Editing a minibinder against Cas2

A leucine lies in the middle of a helix on the bacterial CRISPR-associated endoribonuclease Cas2, a greasy side chain among mostly charged neighbours. A 93-residue minibinder is modelled against this surface. Every structure here is computed, and each gain, loss or tie is a computational estimate, not a measurement.

Target sequence: MFIVITYDVVEDDRRTRLSKMLCDFGRRVQKSVFECVLTEKQYLDLKARLDRQIDHEVDTIRYYHLCQRCVPAVEFTGTGTGPEDETDGVIIV

Starting binder: SRARRRELLRLVARLREIVRRMVREGYDEELEREARRILRRMKELGFMDPVYENVMNDFLEKLRNGEKLSEDDKELVYAVVDQMQREVENMAQ

Backbone model:
Amino acid sequence: MFIVITYDVVEDDRRTRLSKMLCDFGRRVQKSVFECVLTEKQYLDLKARLDRQIDHEVDTIRYYHLCQRCVPAVEFTGTGTGPEDETDGVIIV
Amino acid sequence: SRARRRELLRLVARLREIVRRMVREGYDEELEREARRILRRMKELGFMDPVYENVMNDFLEKLRNGEKLSEDDKELVYAVVDQMQREVENMAQ
Repeated sequence: MFIVITYDVVEDDRRTRLSKMLCDFGRRVQKSVFECVLTEKQYLDLKARLDRQIDHEVDTIRYYHLCQRCVPAVEFTGTGTGPEDETDGVIIV
Repeated sequence: SRARRRELLRLVARLREIVRRMVREGYDEELEREARRILRRMKELGFMDPVYENVMNDFLEKLRNGEKLSEDDKELVYAVVDQMQREVENMAQ
């Protein structure tokens, strides 16, 4: 499964721990944005771990489930990377 | 809303009980119909992660077909209903 995970975590230490944890599961494509390829077990494990790390009163996490056909439709500009496997550079629109 | 959260709490609590009973006692057609109604209502209320839906559907289908659940199958469906409970409990009013 291809999942885009974005977060807005207020406290610096929590944010750093969360980003380090996410590096074990996917690619960091922006400061607070990760692209992950996960099994159902990995997804549930990650969700439970992230829930334990955040303060539910002030922090947010978003999970974007992309279908197989939607992954290559991701576009970006500037320096960076697209979805894993196929996109490797800047897309100029 | 408070009413939406309250309804979701009731639905998840019942779904968890249905899952426990079907794992322990095996397939029951009336429990499957009730579980599917609960899943549809949760989706109408905007609470249905596609991974949760897929795991629940696979669980119900395996039992209906007389397939024996592996320990991994049981752990996965329990992880889903436990995560559903945590998420609804953490919803803002």

That leucine is the target's Leu44, and its helix also carries Glu40, Lys41, Tyr43, Lys47, Ala48, Asp51 and Arg52. The target's Met1 and His65 lie on strands, and His56 is in a loop. The binder faces them with helix 3, the loop before it, and helix 4. Each design makes one edit to the template, meaning the best binder so far, and is compared with it.

1. Y52V is predicted to bind far more weakly. The binder's Tyr52, on helix 3, rests against the target's Leu44 and hydrogen-bonds to its Lys47. With valine, no reliable complex emerges. This short side chain probably lacks the reach to cover the leucine, and it has no polar group for the lysine.

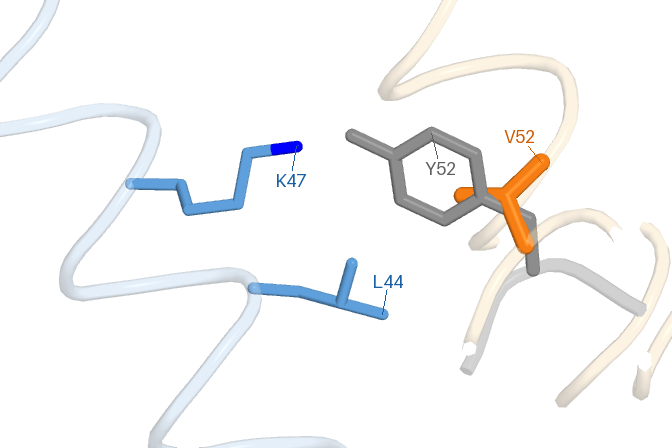
Y52V beside the target's Leu44 and Lys47, with the old side chain gray, the new one orange and target residues blue. These views use one predicted model apiece and draw its polar contacts as dashes; the discussion ignores those that don't recur across predictions.

2. With D72W, the predicted effect is strongly negative. The binder's Asp72, on helix 4, has no lasting contact with the target, yet tryptophan leaves the binding mode uncertain. The contacts do not explain this, though so large a ring might crowd the target's nearby Lys41.

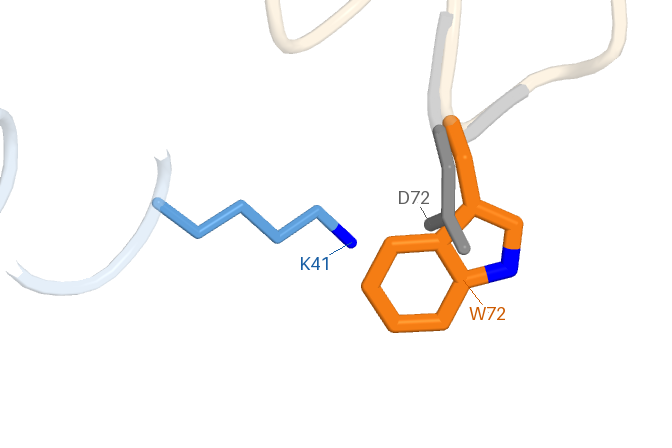
D72W laid onto the template's pose, with the target's Lys41.

3. V51R ranks far worse. The binder's Val51, on helix 3, nestles among the target's Met1, Glu40 and Tyr43. Arginine might seem a good partner for the glutamate, but the design finds no dependable placement. The niche appears to need something compact.

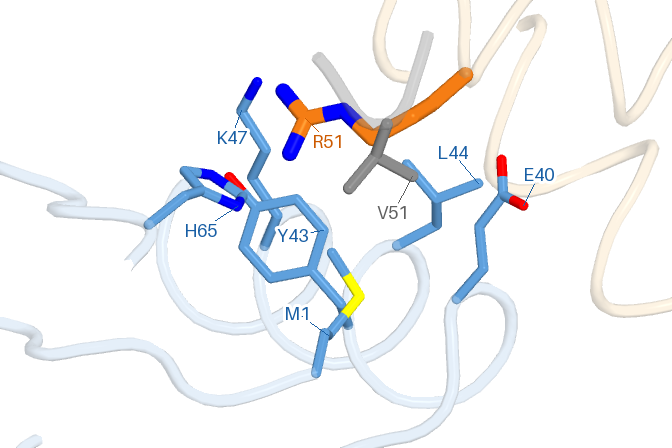
V51R among the target's Met1, Glu40, Tyr43, Leu44, Lys47 and His65.

4. P50L is expected to be a much weaker binder. The binder's Pro50 begins helix 3 and leans on the target's His65, while the leucine version cannot be positioned with confidence. Proline restricts the backbone and suits the first turn of a helix, so it may also hold its neighbours in place.

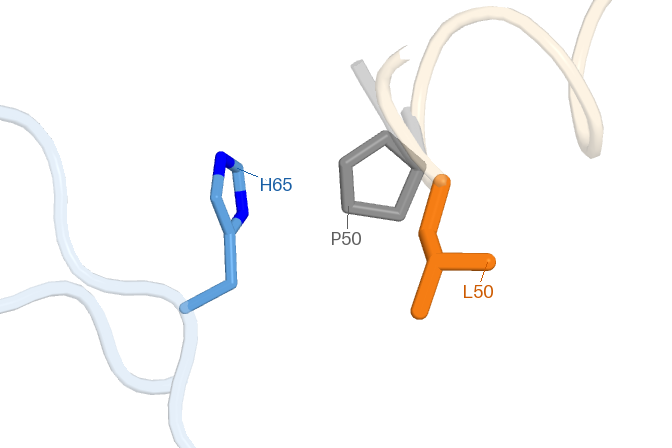
P50L superimposed on the template's pose, near the target's His65.

5. With N90F, the modelled interface improves. The binder's Asn90, near the end of helix 4, touches the target's His56, and phenylalanine lies against both His56 and the target's Asp51. Its broad ring plausibly covers more surface. Elsewhere, the binder's Glu75 gains a salt bridge to the target's Lys41, and its Gln83 meets the target's Lys47. N90F enters the template.

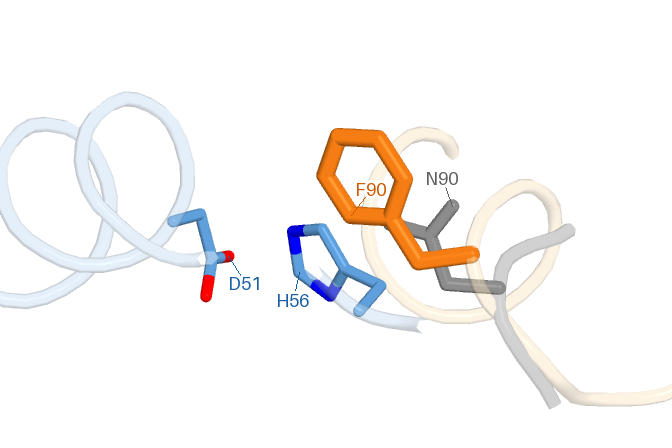
N90F with the target's Asp51 and His56.

6. For L76E, the modelled interface deteriorates sharply. In the template, the binder's Leu76 on helix 4 lies against the target's Glu40 and Lys41. Glutamate yields no trustworthy arrangement. Although it could in principle pair with the lysine, it probably sacrifices nonpolar contact and repels Glu40.

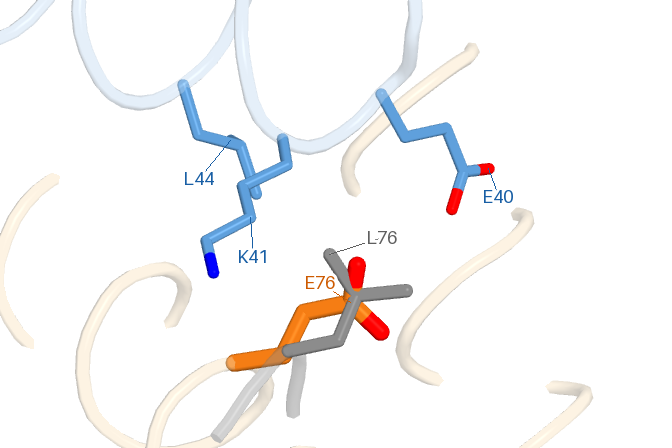
L76E next to the target's Glu40, Lys41 and Leu44.

7. Y52N ranks far below the template. The binder again gives up the tyrosine that spans the target's Leu44 and Lys47, and no convincing complex forms. Asparagine can make hydrogen bonds, but it is likely too short to replace the hydroxyl and too polar to replace the ring.

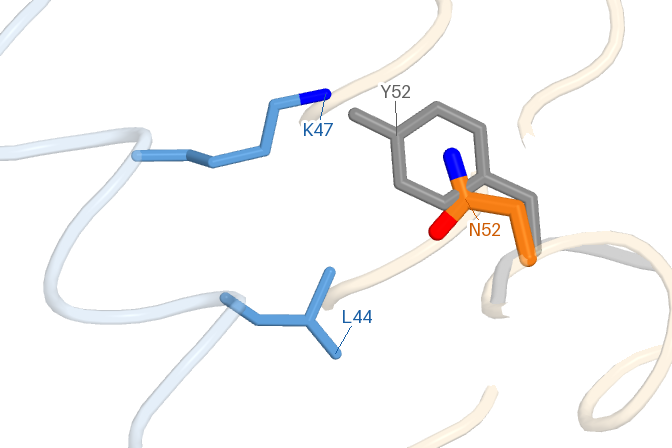
Y52N laid onto the template's pose, with the target's Leu44 and Lys47.

8. The predicted effect of F90Y is neutral. Tyrosine at the end of the binder's helix 4 touches the target's Asp51 and His56, just as phenylalanine does. The shared ring seems to be what counts, since the added hydroxyl brings no evident benefit. The template keeps Phe90.

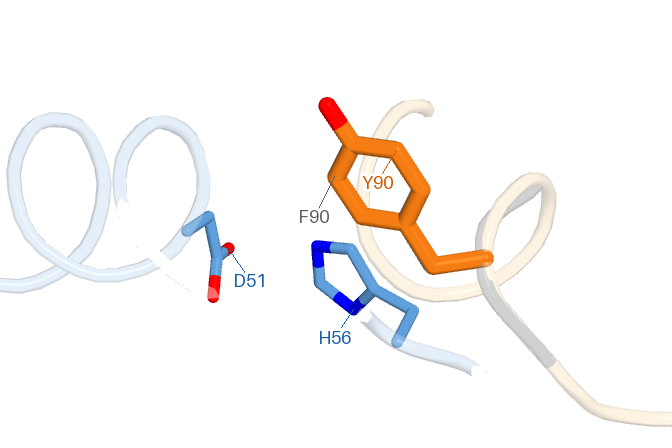
F90Y beside the target's Asp51 and His56.

9. E75D ranks about level with the template. The binder's Glu75, on helix 4, forms a salt bridge with the target's Lys41, whereas aspartate, one carbon shorter, holds no steady contact. The bridge apparently contributes little, as is common for ion pairs exposed to water. Glu75 stays.

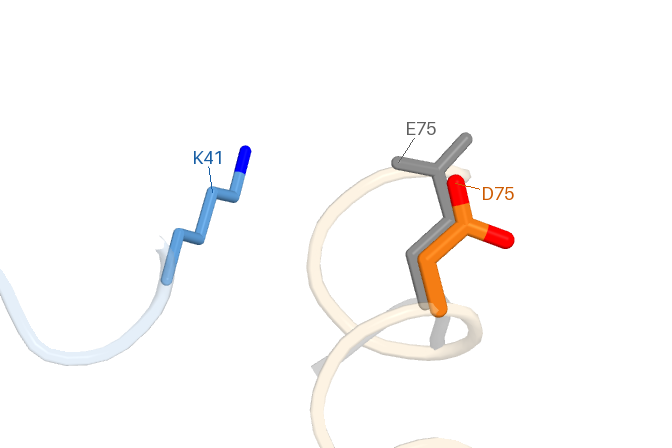
E75D and the target's Lys41.

10. E61A leaves predicted binding essentially unchanged. Neither glutamate nor alanine at this position on the binder's helix 3 engages the target, and both suit a helix, which may be why the swap passes unnoticed. It is not carried forward.

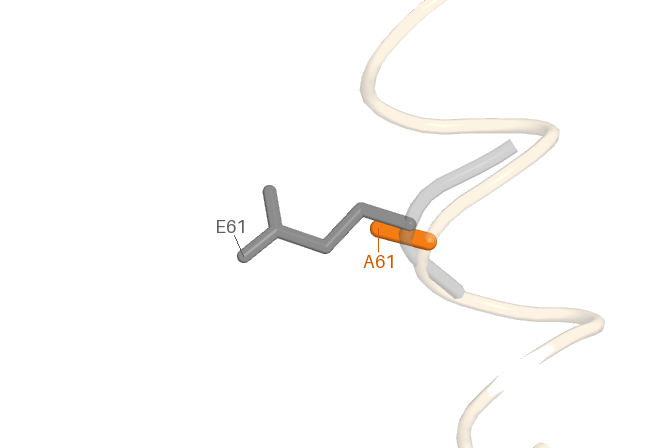
E61A, with no target residue close enough to be drawn.

11. V51Y is predicted to bind much more weakly. Tyrosine replaces the binder's valine in the niche lined by the target's Met1, Glu40 and Tyr43, and the design has no well-defined position on the target. An aromatic ring fares as poorly here as arginine, suggesting that size is their common problem.

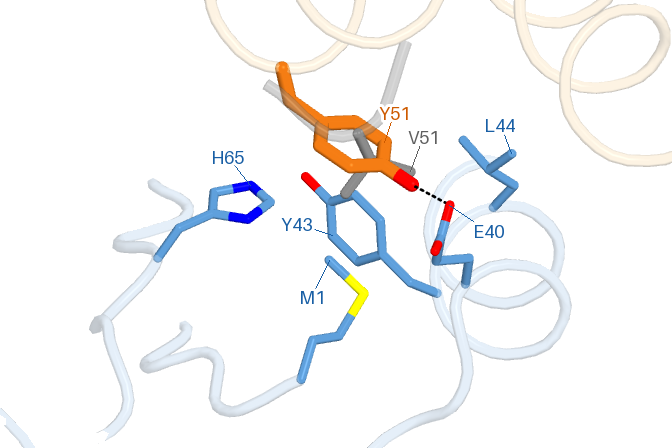
V51Y among the target's Met1, Glu40, Tyr43, Leu44 and His65.

12. D58R is expected to be a stronger binder. The binder's Asp58, on helix 3, makes no persistent contact, but arginine reaches the target's Glu40 and forms a salt bridge. The gain probably comes from placing a long, positive side chain where a short, negative one sat near an acidic residue. The template now carries D58R+N90F.

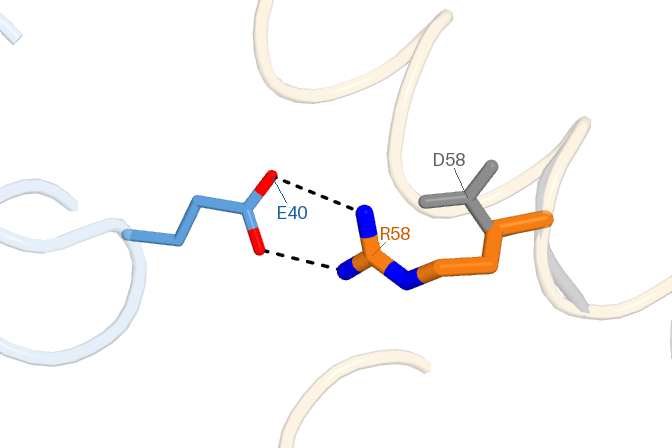
D58R with the target's Glu40.

13. P50Y ranks worse. Tyrosine at the start of the binder's helix 3 still touches the target's His65, as proline does, so the contacts alone do not account for the decline. It fits the idea that proline's shape or backbone restraint matters more than simply reaching the histidine.

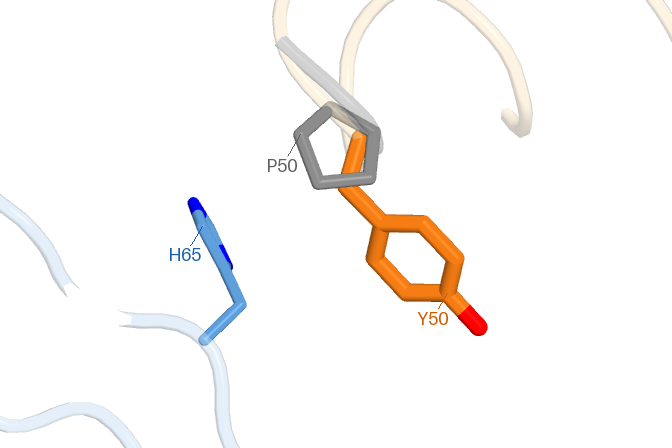
P50Y against the target's His65.

14. D49A has a large negative predicted effect. From the loop before helix 3, the binder's Asp49 hydrogen-bonds to the target's Tyr43 and His65, presses against that tyrosine and forms a salt bridge with the target's Lys47. Alanine can make none of these polar bonds, and the complex becomes uncertain. The carboxylate likely anchors this end of the interface.

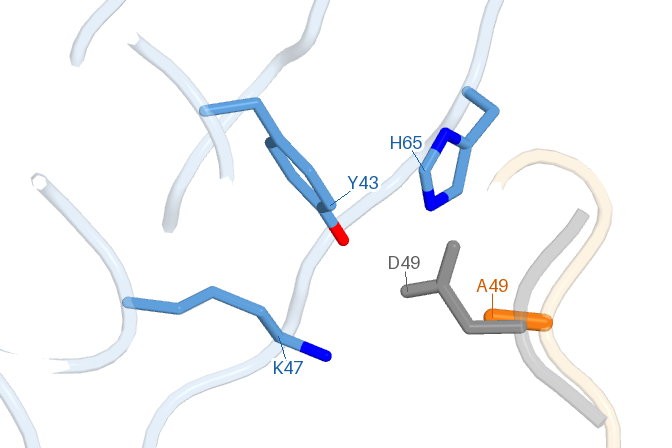
D49A superimposed on the template's pose, with the target's Tyr43, Lys47 and His65.

15. L76Y is predicted to bind more weakly. The binder's Leu76 touches the target's Glu40 and Lys41, but tyrosine retains only Lys41. Along helix 4, the binder's Glu75, Ala79 and Gln83 lose their respective links to the target's Lys41, Leu44 and Asp51. In exchange, the binder's Val51 meets the target's Leu44, its Tyr52 leans on Lys47, and its Arg86 pairs with Asp51. The larger ring seems to shift the helix into a poorer overall fit.

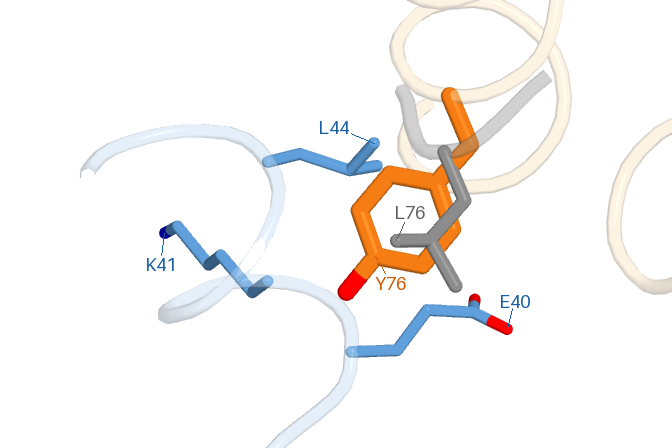
L76Y near the target's Glu40, Lys41 and Leu44.

16. Under Q83Y, the modelled interface deteriorates. The binder's Gln83, on helix 4, lies along the target's Lys47 and hydrogen-bonds to its Asp51. Tyrosine instead rests on the target's Leu44 and Ala48. The binder's Ala79 leaves Leu44 and its Arg86 approaches the target's similarly charged Arg52, although its Glu87 moves clear of the acidic Asp51. The ring may be too bulky for the helices to sit closely together.

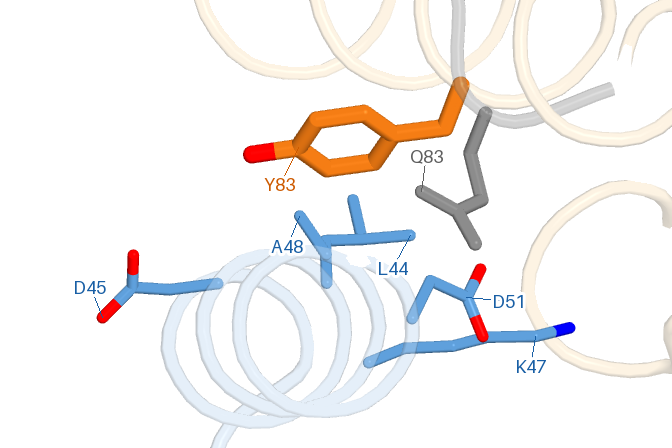
Q83Y with the target's Leu44, Asp45, Lys47, Ala48 and Asp51.

17. Y52L is expected to be a far weaker binder. Unlike the binder's tyrosine, leucine only grazes the target's Leu44 and offers no hydrogen bond to its Lys47. The binder's Ala79 and Val80 also come off Leu44, and its Leu76 leaves the target's Lys41. New contacts from the binder's Val55, Gln83 and Arg86, to the target's Glu40, Leu44 and Ala48 respectively, do not compensate. Nonpolar character alone appears insufficient at position 52.

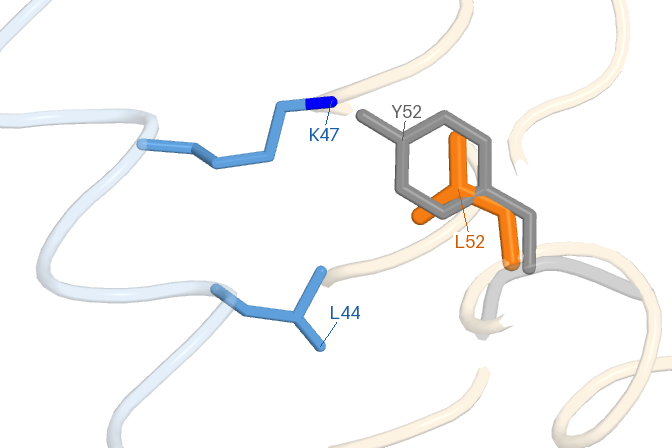
Y52L beside the target's Leu44 and Lys47.

18. Q83N is predicted to bind more tightly. In place of glutamine's contacts with the target's Lys47 and Asp51, the binder's shorter asparagine hydrogen-bonds to the backbone of the target's Leu44. The binder's Arg86 now lies on the target's Ala48 and forms a salt bridge with its Asp51, despite nearing the target's positive Arg52. A smaller polar side chain may let helix 4 settle more snugly, the reverse of what tyrosine seems to do. Q83N joins the template.

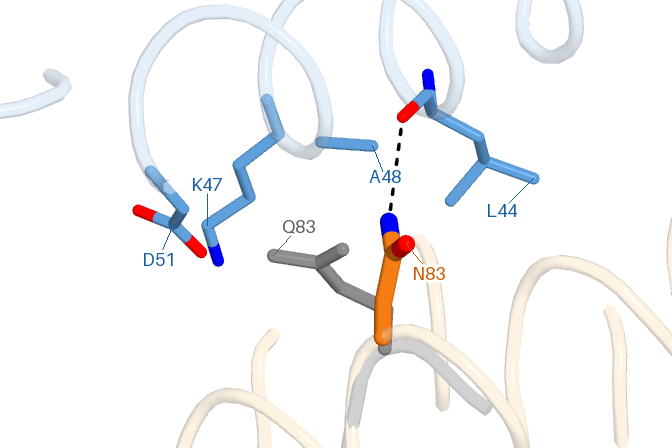
Q83N among the target's Leu44, Lys47, Ala48 and Asp51.

19. The predicted effect of P50N is negative. Asparagine at the start of the binder's helix 3 loses proline's contact with the target's His65, although the binder's neighbouring Val51 gains one with the target's Leu44. Like leucine and tyrosine, it lacks the backbone-bound ring that seems to suit this position. The template keeps Pro50.

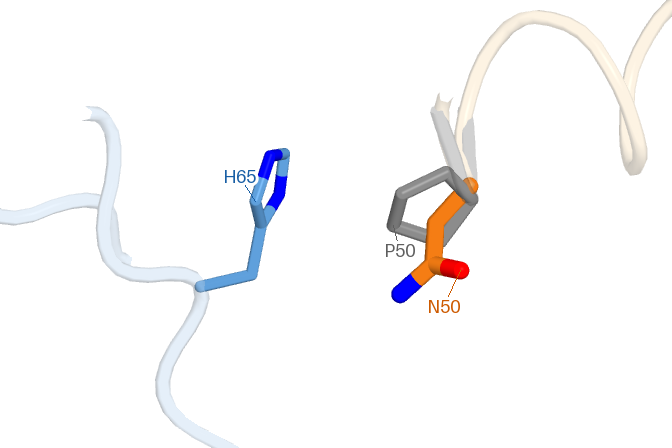
P50N and the target's His65.

The best design overall is D58R+Q83N+N90F, which ranks far better than the starting binder and has a confidently predicted interface.

Final binder: SRARRRELLRLVARLREIVRRMVREGYDEELEREARRILRRMKELGFMDPVYENVMNRFLEKLRNGEKLSEDDKELVYAVVDNMQREVEFMAQ

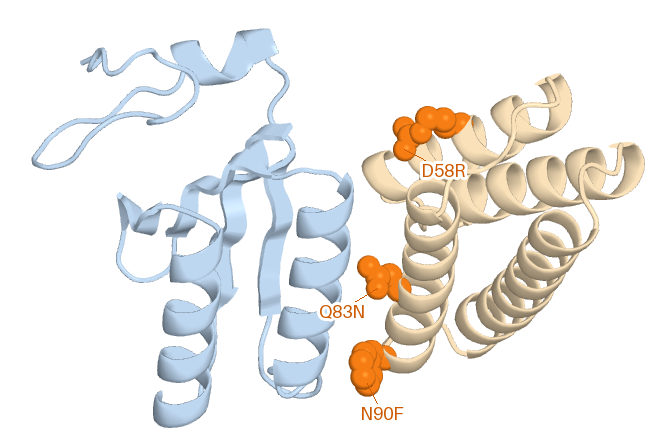
The final complex, with the target pale blue, the binder pale orange and the side chains that differ from the start as orange spheres.

For this target, the predictions favor keeping the binder's run of Asp49, Pro50, Val51 and Tyr52 intact. Position 49 needs a carboxylate for the target's Tyr43 and Lys47, and position 50 does best with proline against its His65. Position 51 calls for a compact nonpolar side chain among the target's Met1, Glu40 and Tyr43. Position 52 needs tyrosine's combination of a ring for the target's Leu44 and a hydroxyl for its Lys47. Further along helix 3, arginine at 58 complements the target's Glu40.

On the binder's helix 4, the predictions favor leucine at 76, a short polar side chain at 83 that can bond to the target's backbone, and phenylalanine or tyrosine at 90 against the target's His56. The binder's Ala79 and Val80 help cover the target's Leu44, and its Arg86 and Glu87 pair with the target's Asp51 and Lys47, though these four are not tested by edits. Positions 61 and 75 tolerate the changes tried. The predictions disfavor bulky side chains at binder positions 51, 72, 76 and 83, a negative charge at 76, and the loss of Asp49, Pro50 or Tyr52.